The nanobody covered a surface of a DUF2442 domain-containing protein from Hyphomicrobiales where several elements met: a basic N-terminal loop, loops bearing aromatic side chains, short stretches of strand, and a helix rich in charged residues.

Target sequence: MKRPLHILTAEAVIPGVLKVVWSDGYEGIVDIRGLMKAGPVFKPLQDADYFRSVKVDAFGHSIYWGEEYAEDVDFGCDRLREMAEDQAALLAKAS

Starting nanobody: QVQLQESGGGLVQPGGSLRLSCAASGTTVSRYTMGWYRQAPGKERELVASIYSDGVTYYAESVEGRFTISRDNVKNTLYLQMNSLKPEDTAMYYCRDYYYNSWGQGTQVTVSS

The two are predicted to dock like this:
């Protein structure tokens, strides 16, 4: 592998929920609605239009809203992957 | 809160060597992917090297064979050994944590005769 694991795409599927594709071919759903309720830093994401404006950084190593490097709301690639895998595992246990 | 602090930059002649350090707190350097980036004046920041949690490494083509990324889990510190330095390597160097998306403040490397 020439580059480390990185994000290829991230898009809003509904307010507070992302579909993310990584360079290893994994596709996952990441639900952050709980964070949006509990954390004041995430409150701006409750605006659906703003949430849809999510971007992937130039390296694919984070997603962010607002300006890159501006300490706005973001998630690192590894955190986003862990969230996707943890949430998928919880759904499998519930079934 | 994650804090990353780079050190080890300086002025060096072409062909010289430096070792950069990135001391971490609030995260464990071996648990998640860590990386070194650089940004020269007037240029975009670029990825230099990364190290996976399993120890697999990645290097930009421009530095492969000259730079080595490593870590010390006891000191919780990430390293970049830079050998055979060229004027083109002059930049501010940053470490980055890929889980918390934290950056250090940077350390300047200047390669000049």
């Amino acid at each position: 592998m020439k580059r480390p694991l990185h994000i290829l795409t991230a898009e809003a599927v509904i307010p507070g929920v992302l579909k993310v594709v990584w360079s290893d071919g994994y596709e996952g759903i990441v639900d952050i609605r709980g964070l949006m309720k509990a954390g004041p830093v995430f409150k701006p994401l409750q605006d659906a239009d703003y949430f849809r404006s999510v971007k992937v950084d130039a390296f694919g190593h984070s997603i962010y809203w607002g300006e890159e490097y501006a300490e706005d709301v973001d998630f690192g690639c590894d955190r986003l992957r862990e969230m996707a895998e943890d949430q998928a595992a919880l759904l499998a246990k519930a079934s | 809160q994650v804090q990353l602090q780079e050190s080890g930059g300086g002025l060096v002649q072409p062909g010289g060597s430096l070792r950069l350090s990135c001391a971490a707190s609030g995260t464990t350097v071996s648990r998640y992917t860590m990386g070194w980036y650089r940004q020269a004046p007037g240029k975009e920041r670029e990825l230099v090297a990364s190290i996976y949690s399993d120890g697999v490494t990645y290097y930009a083509e421009s530095v492969e064979g000259r730079f080595t990324i490593s870590r010390d889990n006891v000191k919780n510190t990430l390293y970049l050994q830079m050998n055979s330095l060229k004027p083109e390597d002059t930049a501010m160097y940053y470490c980055r944590d890929y889980y918390y998306n934290s950056w250090g403040q940077g350390t300047q490397v200047t390669v000049s005769s």

All structures and outcomes described here were computed, not measured. Residues are numbered sequentially along each chain, without an antibody numbering scheme.

In the starting model, the binder's CDR1 lay against the target helix at D78 and E82, and CDR2 covered the N-terminal loop around P4. CDR3 reached from target D57, H61 and S62 across D74 to the helix, while framework residues met target F59, H61 and Y69. Each variant was made from the best design so far, called the baseline, and compared with it.

The first replacement, N101K, changed a CDR3 asparagine that rested against target S62 and D74 and hydrogen-bonded to D74. The variant scored far below the baseline and could not be placed on the target with confidence. Lysine might seem a natural partner for an aspartate, but its long side chain probably could not reproduce the close fit of the short amide. N101 was retained.

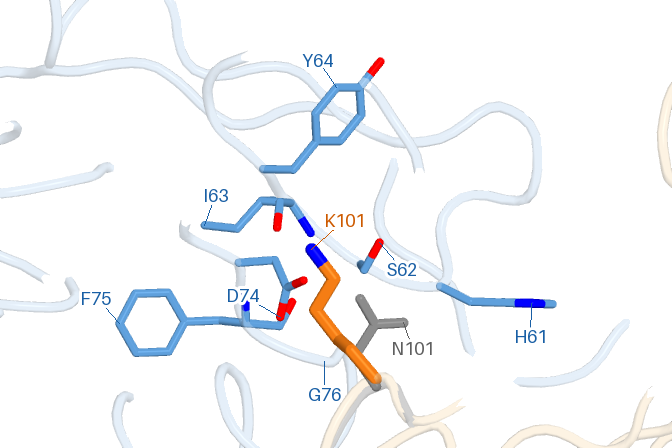
N101K laid onto the earlier design's pose near target S62, D74 and G76, with the old side chain in gray, the new one in orange and target residues in blue. Only one of the repeated predictions is pictured each time, with dashes for its possible hydrogen bonds; some don't hold up in repeat predictions, and the text doesn't count them.

In CDR1, Y32L replaced a tyrosine that only grazed target D78 and E82. This variant scored above the baseline. L32 made no lasting contact with the target, the neighboring binder residue T33 lost its hydrogen bonding to target D78, and binder L47 drew away from target H61. These losses did not explain the gain, which may have come from a change in how CDR1 sat. Y32L was carried forward.

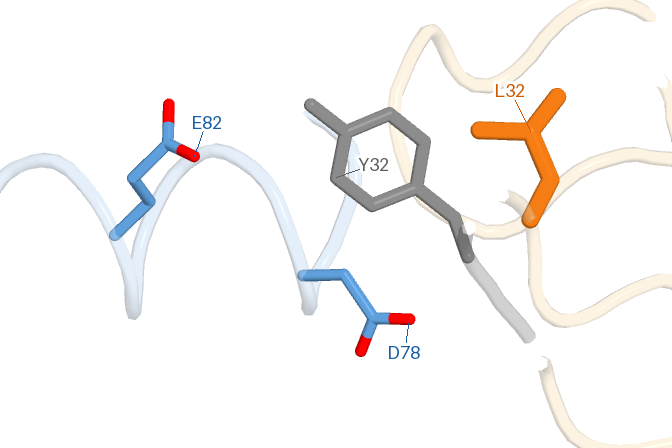
Y32L beside target D78 and E82.

T28I, also in CDR1, altered a threonine with no consistent target contact. The variant scored about level with the baseline. Isoleucine likewise stayed clear of the target, so exchanging a hydroxyl for more hydrocarbon presumably had little bearing on the interface. The replacement was not kept.

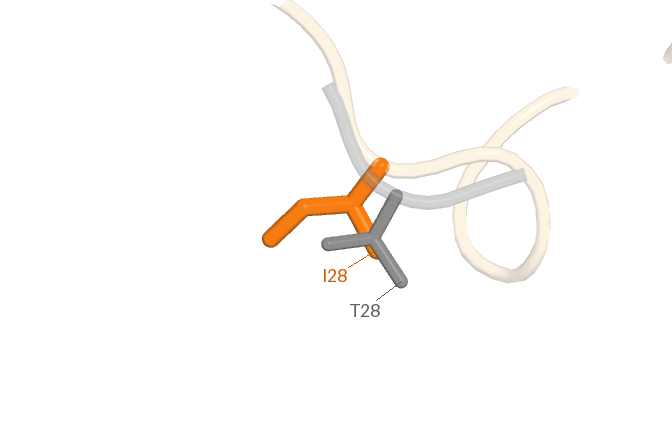
T28I, with no target residue near enough to be drawn.

N101L was made on the Y32L baseline, in which the asparagine lay against target S62 and hydrogen-bonded to it. The result fell far below the baseline, and no reliable model of the complex emerged. Leucine branches at the same point as asparagine but is bulkier and has no side-chain hydrogen-bonding groups, which probably suited this polar site poorly.

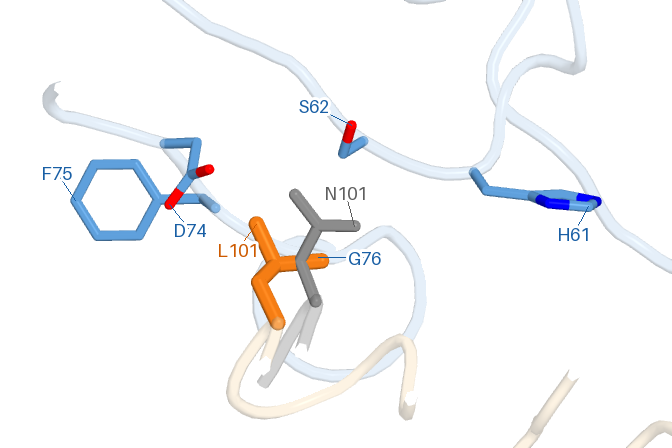
N101L near target S62, D74 and G76.

N101K was then tried on the Y32L baseline, replacing the same asparagine and its hydrogen bond to target S62. It scored far below the baseline, again leaving the binder's position uncertain. The change in CDR1 had evidently made the site no more accommodating to a long, charged side chain.

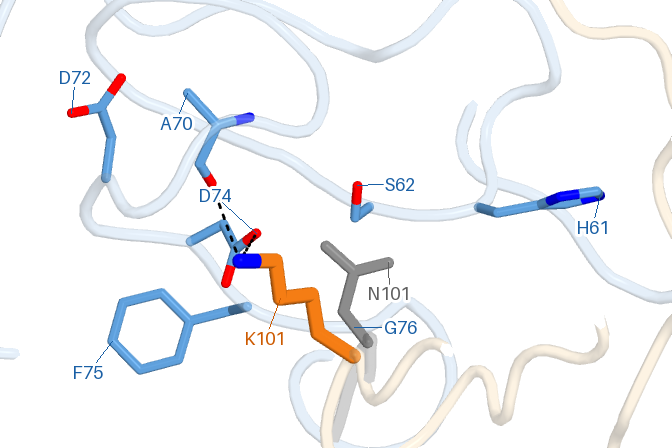
N101K with target S62, D72 and D74 among the surrounding residues.

Y99L changed a CDR3 tyrosine that lay across D78, R79 and E82 of the target helix. It also hydrogen-bonded to E82, and its backbone paired with that of target G76. The variant scored far below the baseline. With no dependable pose, its contacts could not be read, but leucine plausibly lacked the broad, flat face needed to cover the helix side chains. Y99 stayed.

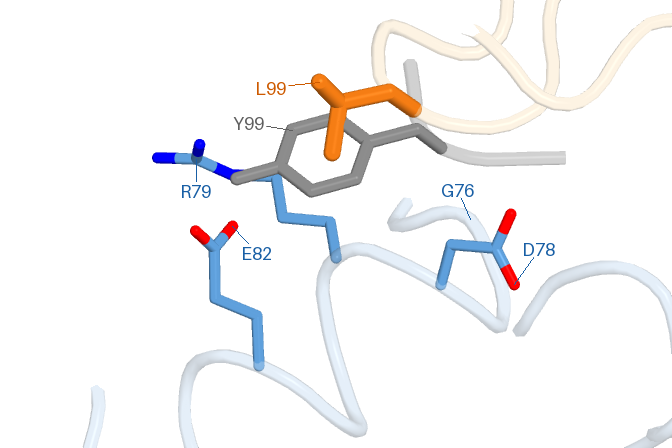
Y99L beside target G76, D78, R79 and E82.

In CDR2, S50E replaced a small serine that touched target P4 with a longer, acidic residue. It scored above the baseline. E50 kept the P4 contact, formed a salt bridge with target R3 and hydrogen-bonded to target H61. Elsewhere, binder Y37 lost its hydrogen bond to H61, and binder R45 and Y58 lost contact with target F59 and P4, respectively. A carboxylate able to link the basic N-terminal loop to the H61 loop apparently outweighed those losses. The baseline now carried Y32L and S50E.

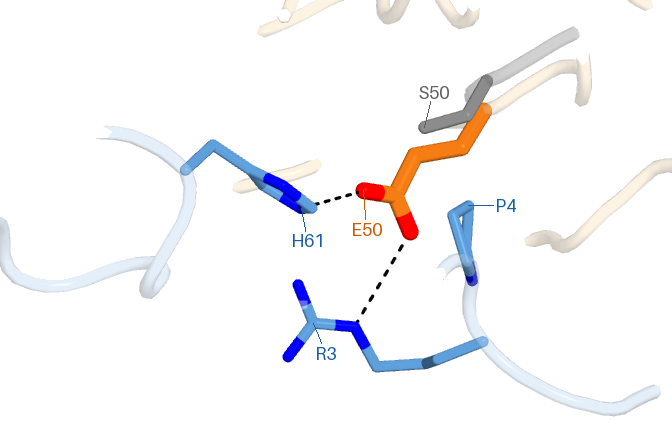
S50E among target R3, P4 and H61.

On this baseline, binder N101 contacted target S62 and D74 and hydrogen-bonded to D74, and N101L was tested in that setting. The variant scored far below the baseline and had no trustworthy placement on the target. The interactions added by E50 seemingly could not offset a nonpolar side chain next to the aspartate.

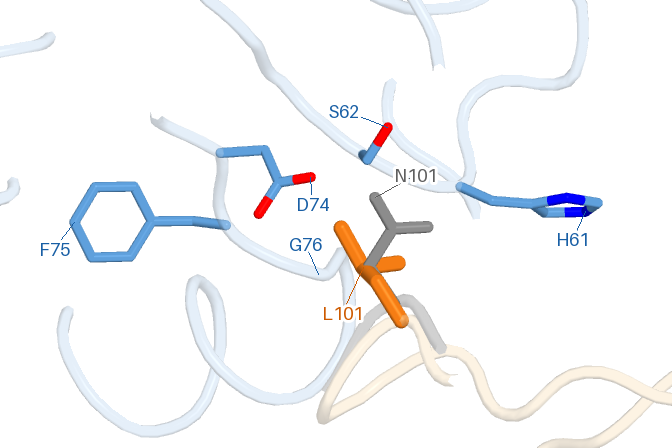
N101L alongside target S62, D74 and F75.

Y52T shortened a CDR2 residue whose ring leaned on target R3 and P4 and which hydrogen-bonded to the R3 backbone. The variant came out above the baseline. T52 retained only the contact with P4, so the contacts alone did not account for the improvement. One possibility was that a compact residue let the target's N-terminal loop settle more comfortably beside binder E50. Y52T joined Y32L and S50E in the baseline.

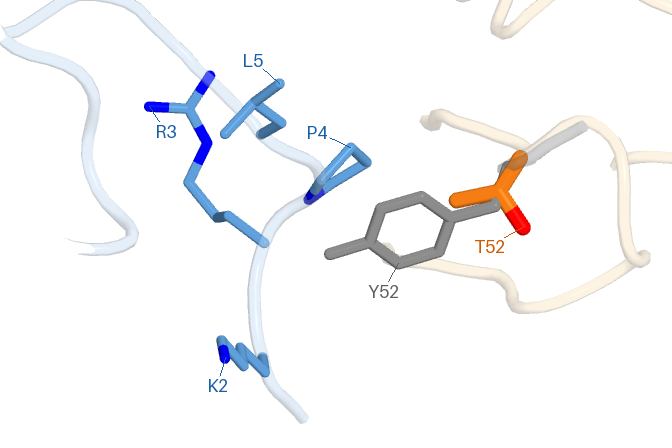
Y52T next to target K2, R3, P4 and L5.

Y98R replaced a CDR3 tyrosine that rested on target H61 and made main-chain hydrogen bonds with target C77 and D78. It scored below the baseline. R98 preserved these interactions and added a salt bridge to D78 and a hydrogen bond to the backbone of target L5, while binder Y37 and L47 gained contact with H61. However, binder E50 lost its salt bridge to target R3, and binder T33 left target P4. The arginine may have gained its own partners at the expense of a better arrangement around the N-terminal loop. Y98 was retained.

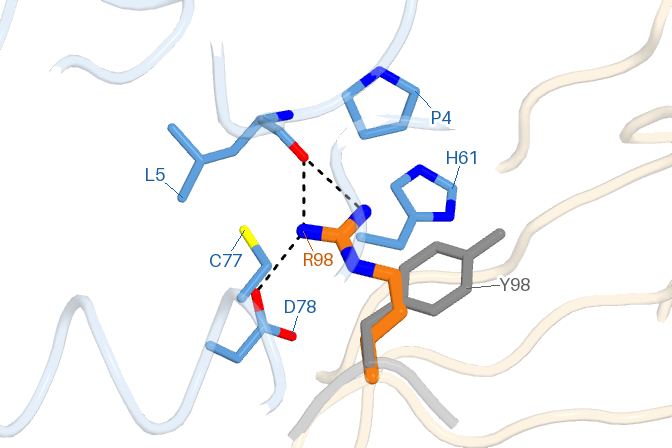
Y98R with target L5, H61, C77 and D78.

E50M put a neutral side chain of similar length in place of the glutamate that engaged target R3, P4 and H61. This variant scored far below the baseline. M50 lay against P4 and H61 but made neither the salt bridge nor the hydrogen bond. Binder Y37 and Y98 hydrogen-bonded to H61 instead, and binder T33 lost its P4 contact. The result suggested that glutamate's value lay in its carboxylate more than in the space it filled.

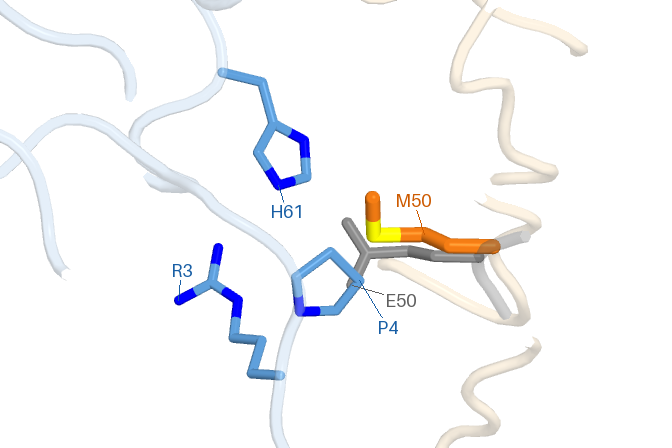
E50M beside target R3, P4 and H61.

N101A trimmed the asparagine that contacted target S62 and hydrogen-bonded to target D74 down to a methyl side chain. The outcome was far below the baseline. A101 only brushed target S62 and the stretch from D74 to G76. Binder R96 and T33 lost their packing against target H61 and P4, respectively, although binder Y37 gained contact with H61. Since a smaller residue also fared poorly, excess bulk was unlikely to be the whole problem at this position.

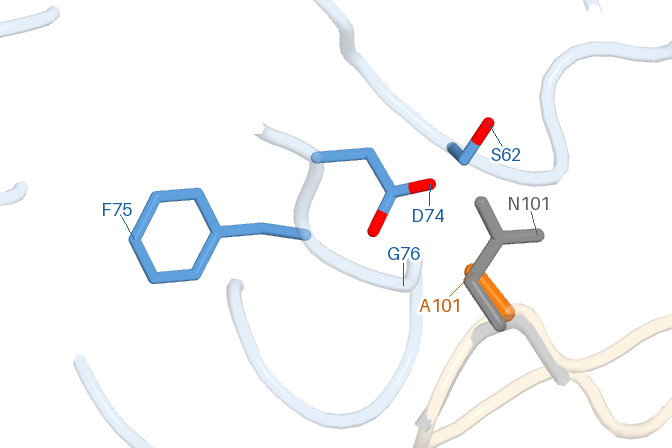
N101A near target S62, D74, F75 and G76.

V56F enlarged a CDR2 valine that made glancing contact with target M1. The variant and the baseline scored about the same. F56 settled against target K2, but a contact at the rim, so near a presumably mobile chain end, may have been worth little. V56 was kept.

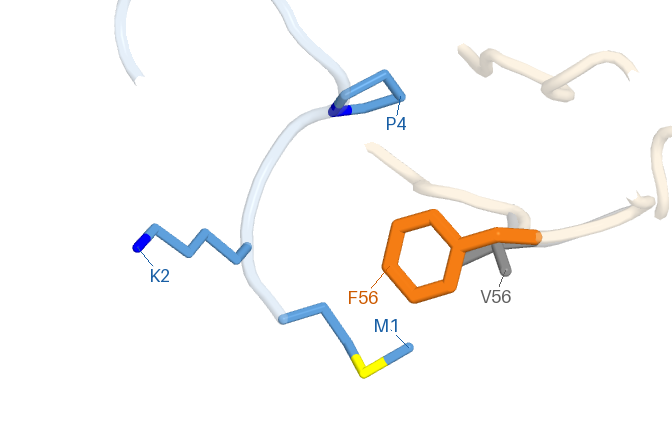
V56F beside target M1, K2 and P4.

N101G removed altogether the side chain that met target S62 and D74. It scored far below the baseline. Glycine made only faint contact with target D74 and G76, and binder R96 no longer lay against target H61, to which binder Y37 and Y98 now hydrogen-bonded. Added backbone flexibility may have contributed, but the simplest explanation common to lysine, leucine, alanine and glycine was the loss of a short, well-placed hydrogen-bonding amide.

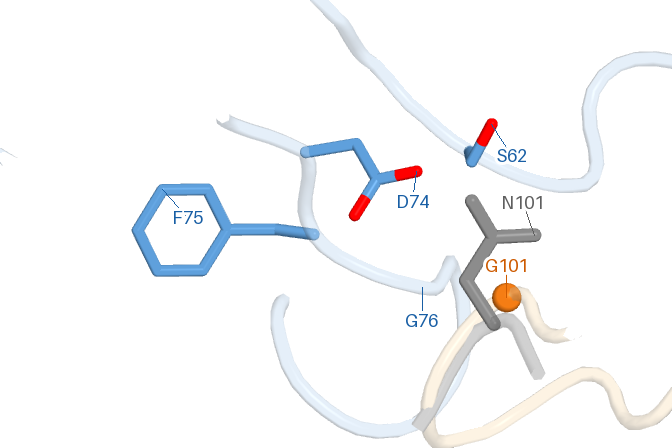
N101G with target S62, D74, F75 and G76.

R96W changed a CDR3 arginine that formed a salt bridge with target D57, lay along H61 and hydrogen-bonded to S62. The variant fell far below the baseline. W96 contacted and hydrogen-bonded to H61 but engaged neither D57 nor S62, and binder E50 lost its own hydrogen bond to H61. New contacts from binder L47 to target R3, and from binder Y98 to target R3 and H6, did not compensate. The site probably depended on arginine's positive charge and flexible reach, neither of which an indole ring could supply.

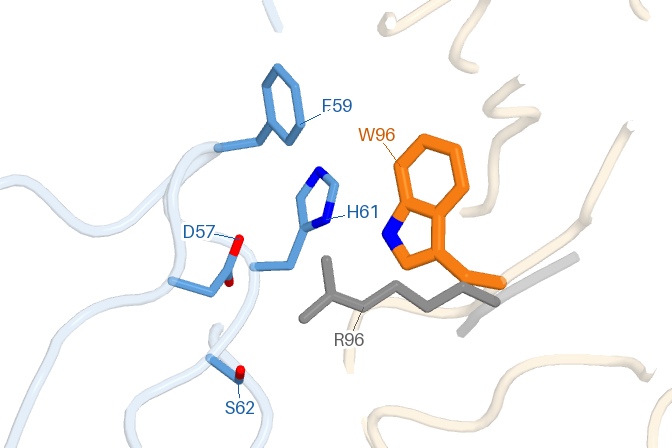
R96W among target D57, F59, H61 and S62.

Y99F removed the hydroxyl from the tyrosine that covered target D78, R79 and E82 and hydrogen-bonded to E82. It scored roughly even with the baseline. F99 covered the same helix residues without the bond to E82, and its main chain hydrogen-bonded to that of target G76. Taken with Y99L, this implied that the aromatic ring mattered much more than the hydroxyl. The baseline kept its tyrosine.

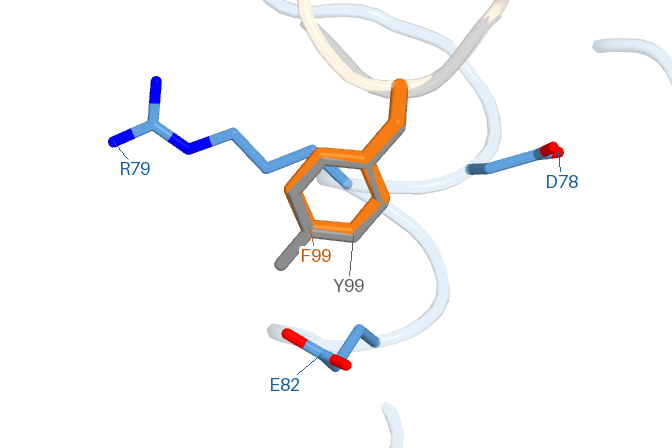
Y99F against target D78, R79 and E82.

E50S restored the starting serine in place of the glutamate that paired with target R3, touched P4 and hydrogen-bonded to H61. The variant scored far below the baseline, and its arrangement on the target could not be predicted reliably. Serine presumably lacked the reach and charge to link R3 and H61. This loss was larger than the earlier gain from S50E, perhaps because Y52T had since removed the tyrosine's hold on R3 and left the binder more dependent on E50.

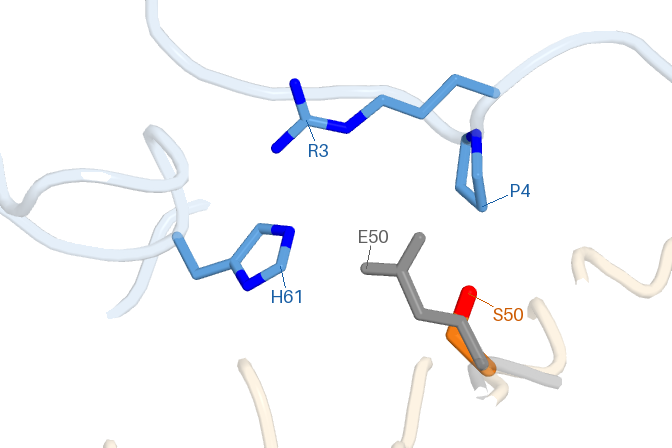
E50S near target R3, P4 and H61.

The best design overall therefore carried Y32L, S50E and Y52T. It scored far above the starting nanobody, and its interface was predicted with confidence.

Final nanobody: QVQLQESGGGLVQPGGSLRLSCAASGTTVSRLTMGWYRQAPGKERELVAEITSDGVTYYAESVEGRFTISRDNVKNTLYLQMNSLKPEDTAMYYCRDYYYNSWGQGTQVTVSS

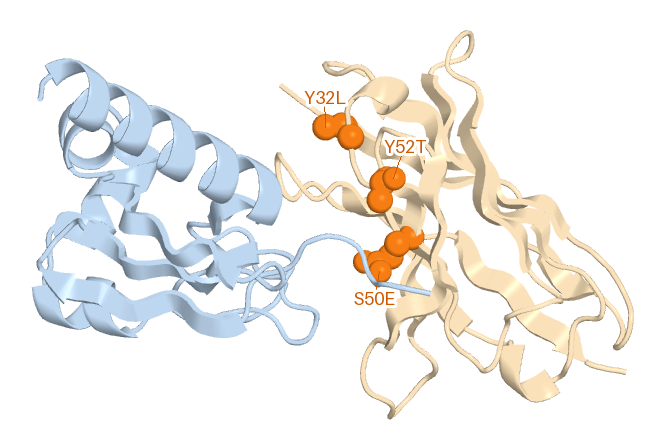
The whole final complex, with the target in pale blue, the binder in pale orange and the side chains changed by Y32L, S50E and Y52T as orange spheres.

Against this target, the predictions favored a binder with closely matched polar groups. These were a glutamate at position 50 to link target R3 and H61, an arginine at 96 to reach target D57 and S62, and an asparagine at 101 to fit against target S62 and D74. They also favored an aromatic ring at binder position 99, either tyrosine or phenylalanine, over the target helix, and tyrosine over arginine at 98, where the backbone paired with target C77 and D78. Framework residues Y37, L47, R45 and W103 covered target F59 and Y69, although their importance was not tested.

In CDR1 and CDR2, the predictions preferred leucine at 32 and threonine at 52 to the original tyrosines, and were indifferent to the replacements tried at 28 and 56. The changes they disfavored were neutral residues at 50, tryptophan at 96, leucine at 99, every tested departure from asparagine at 101, and a new salt bridge at 98 that came with the loss of the one between binder E50 and target R3.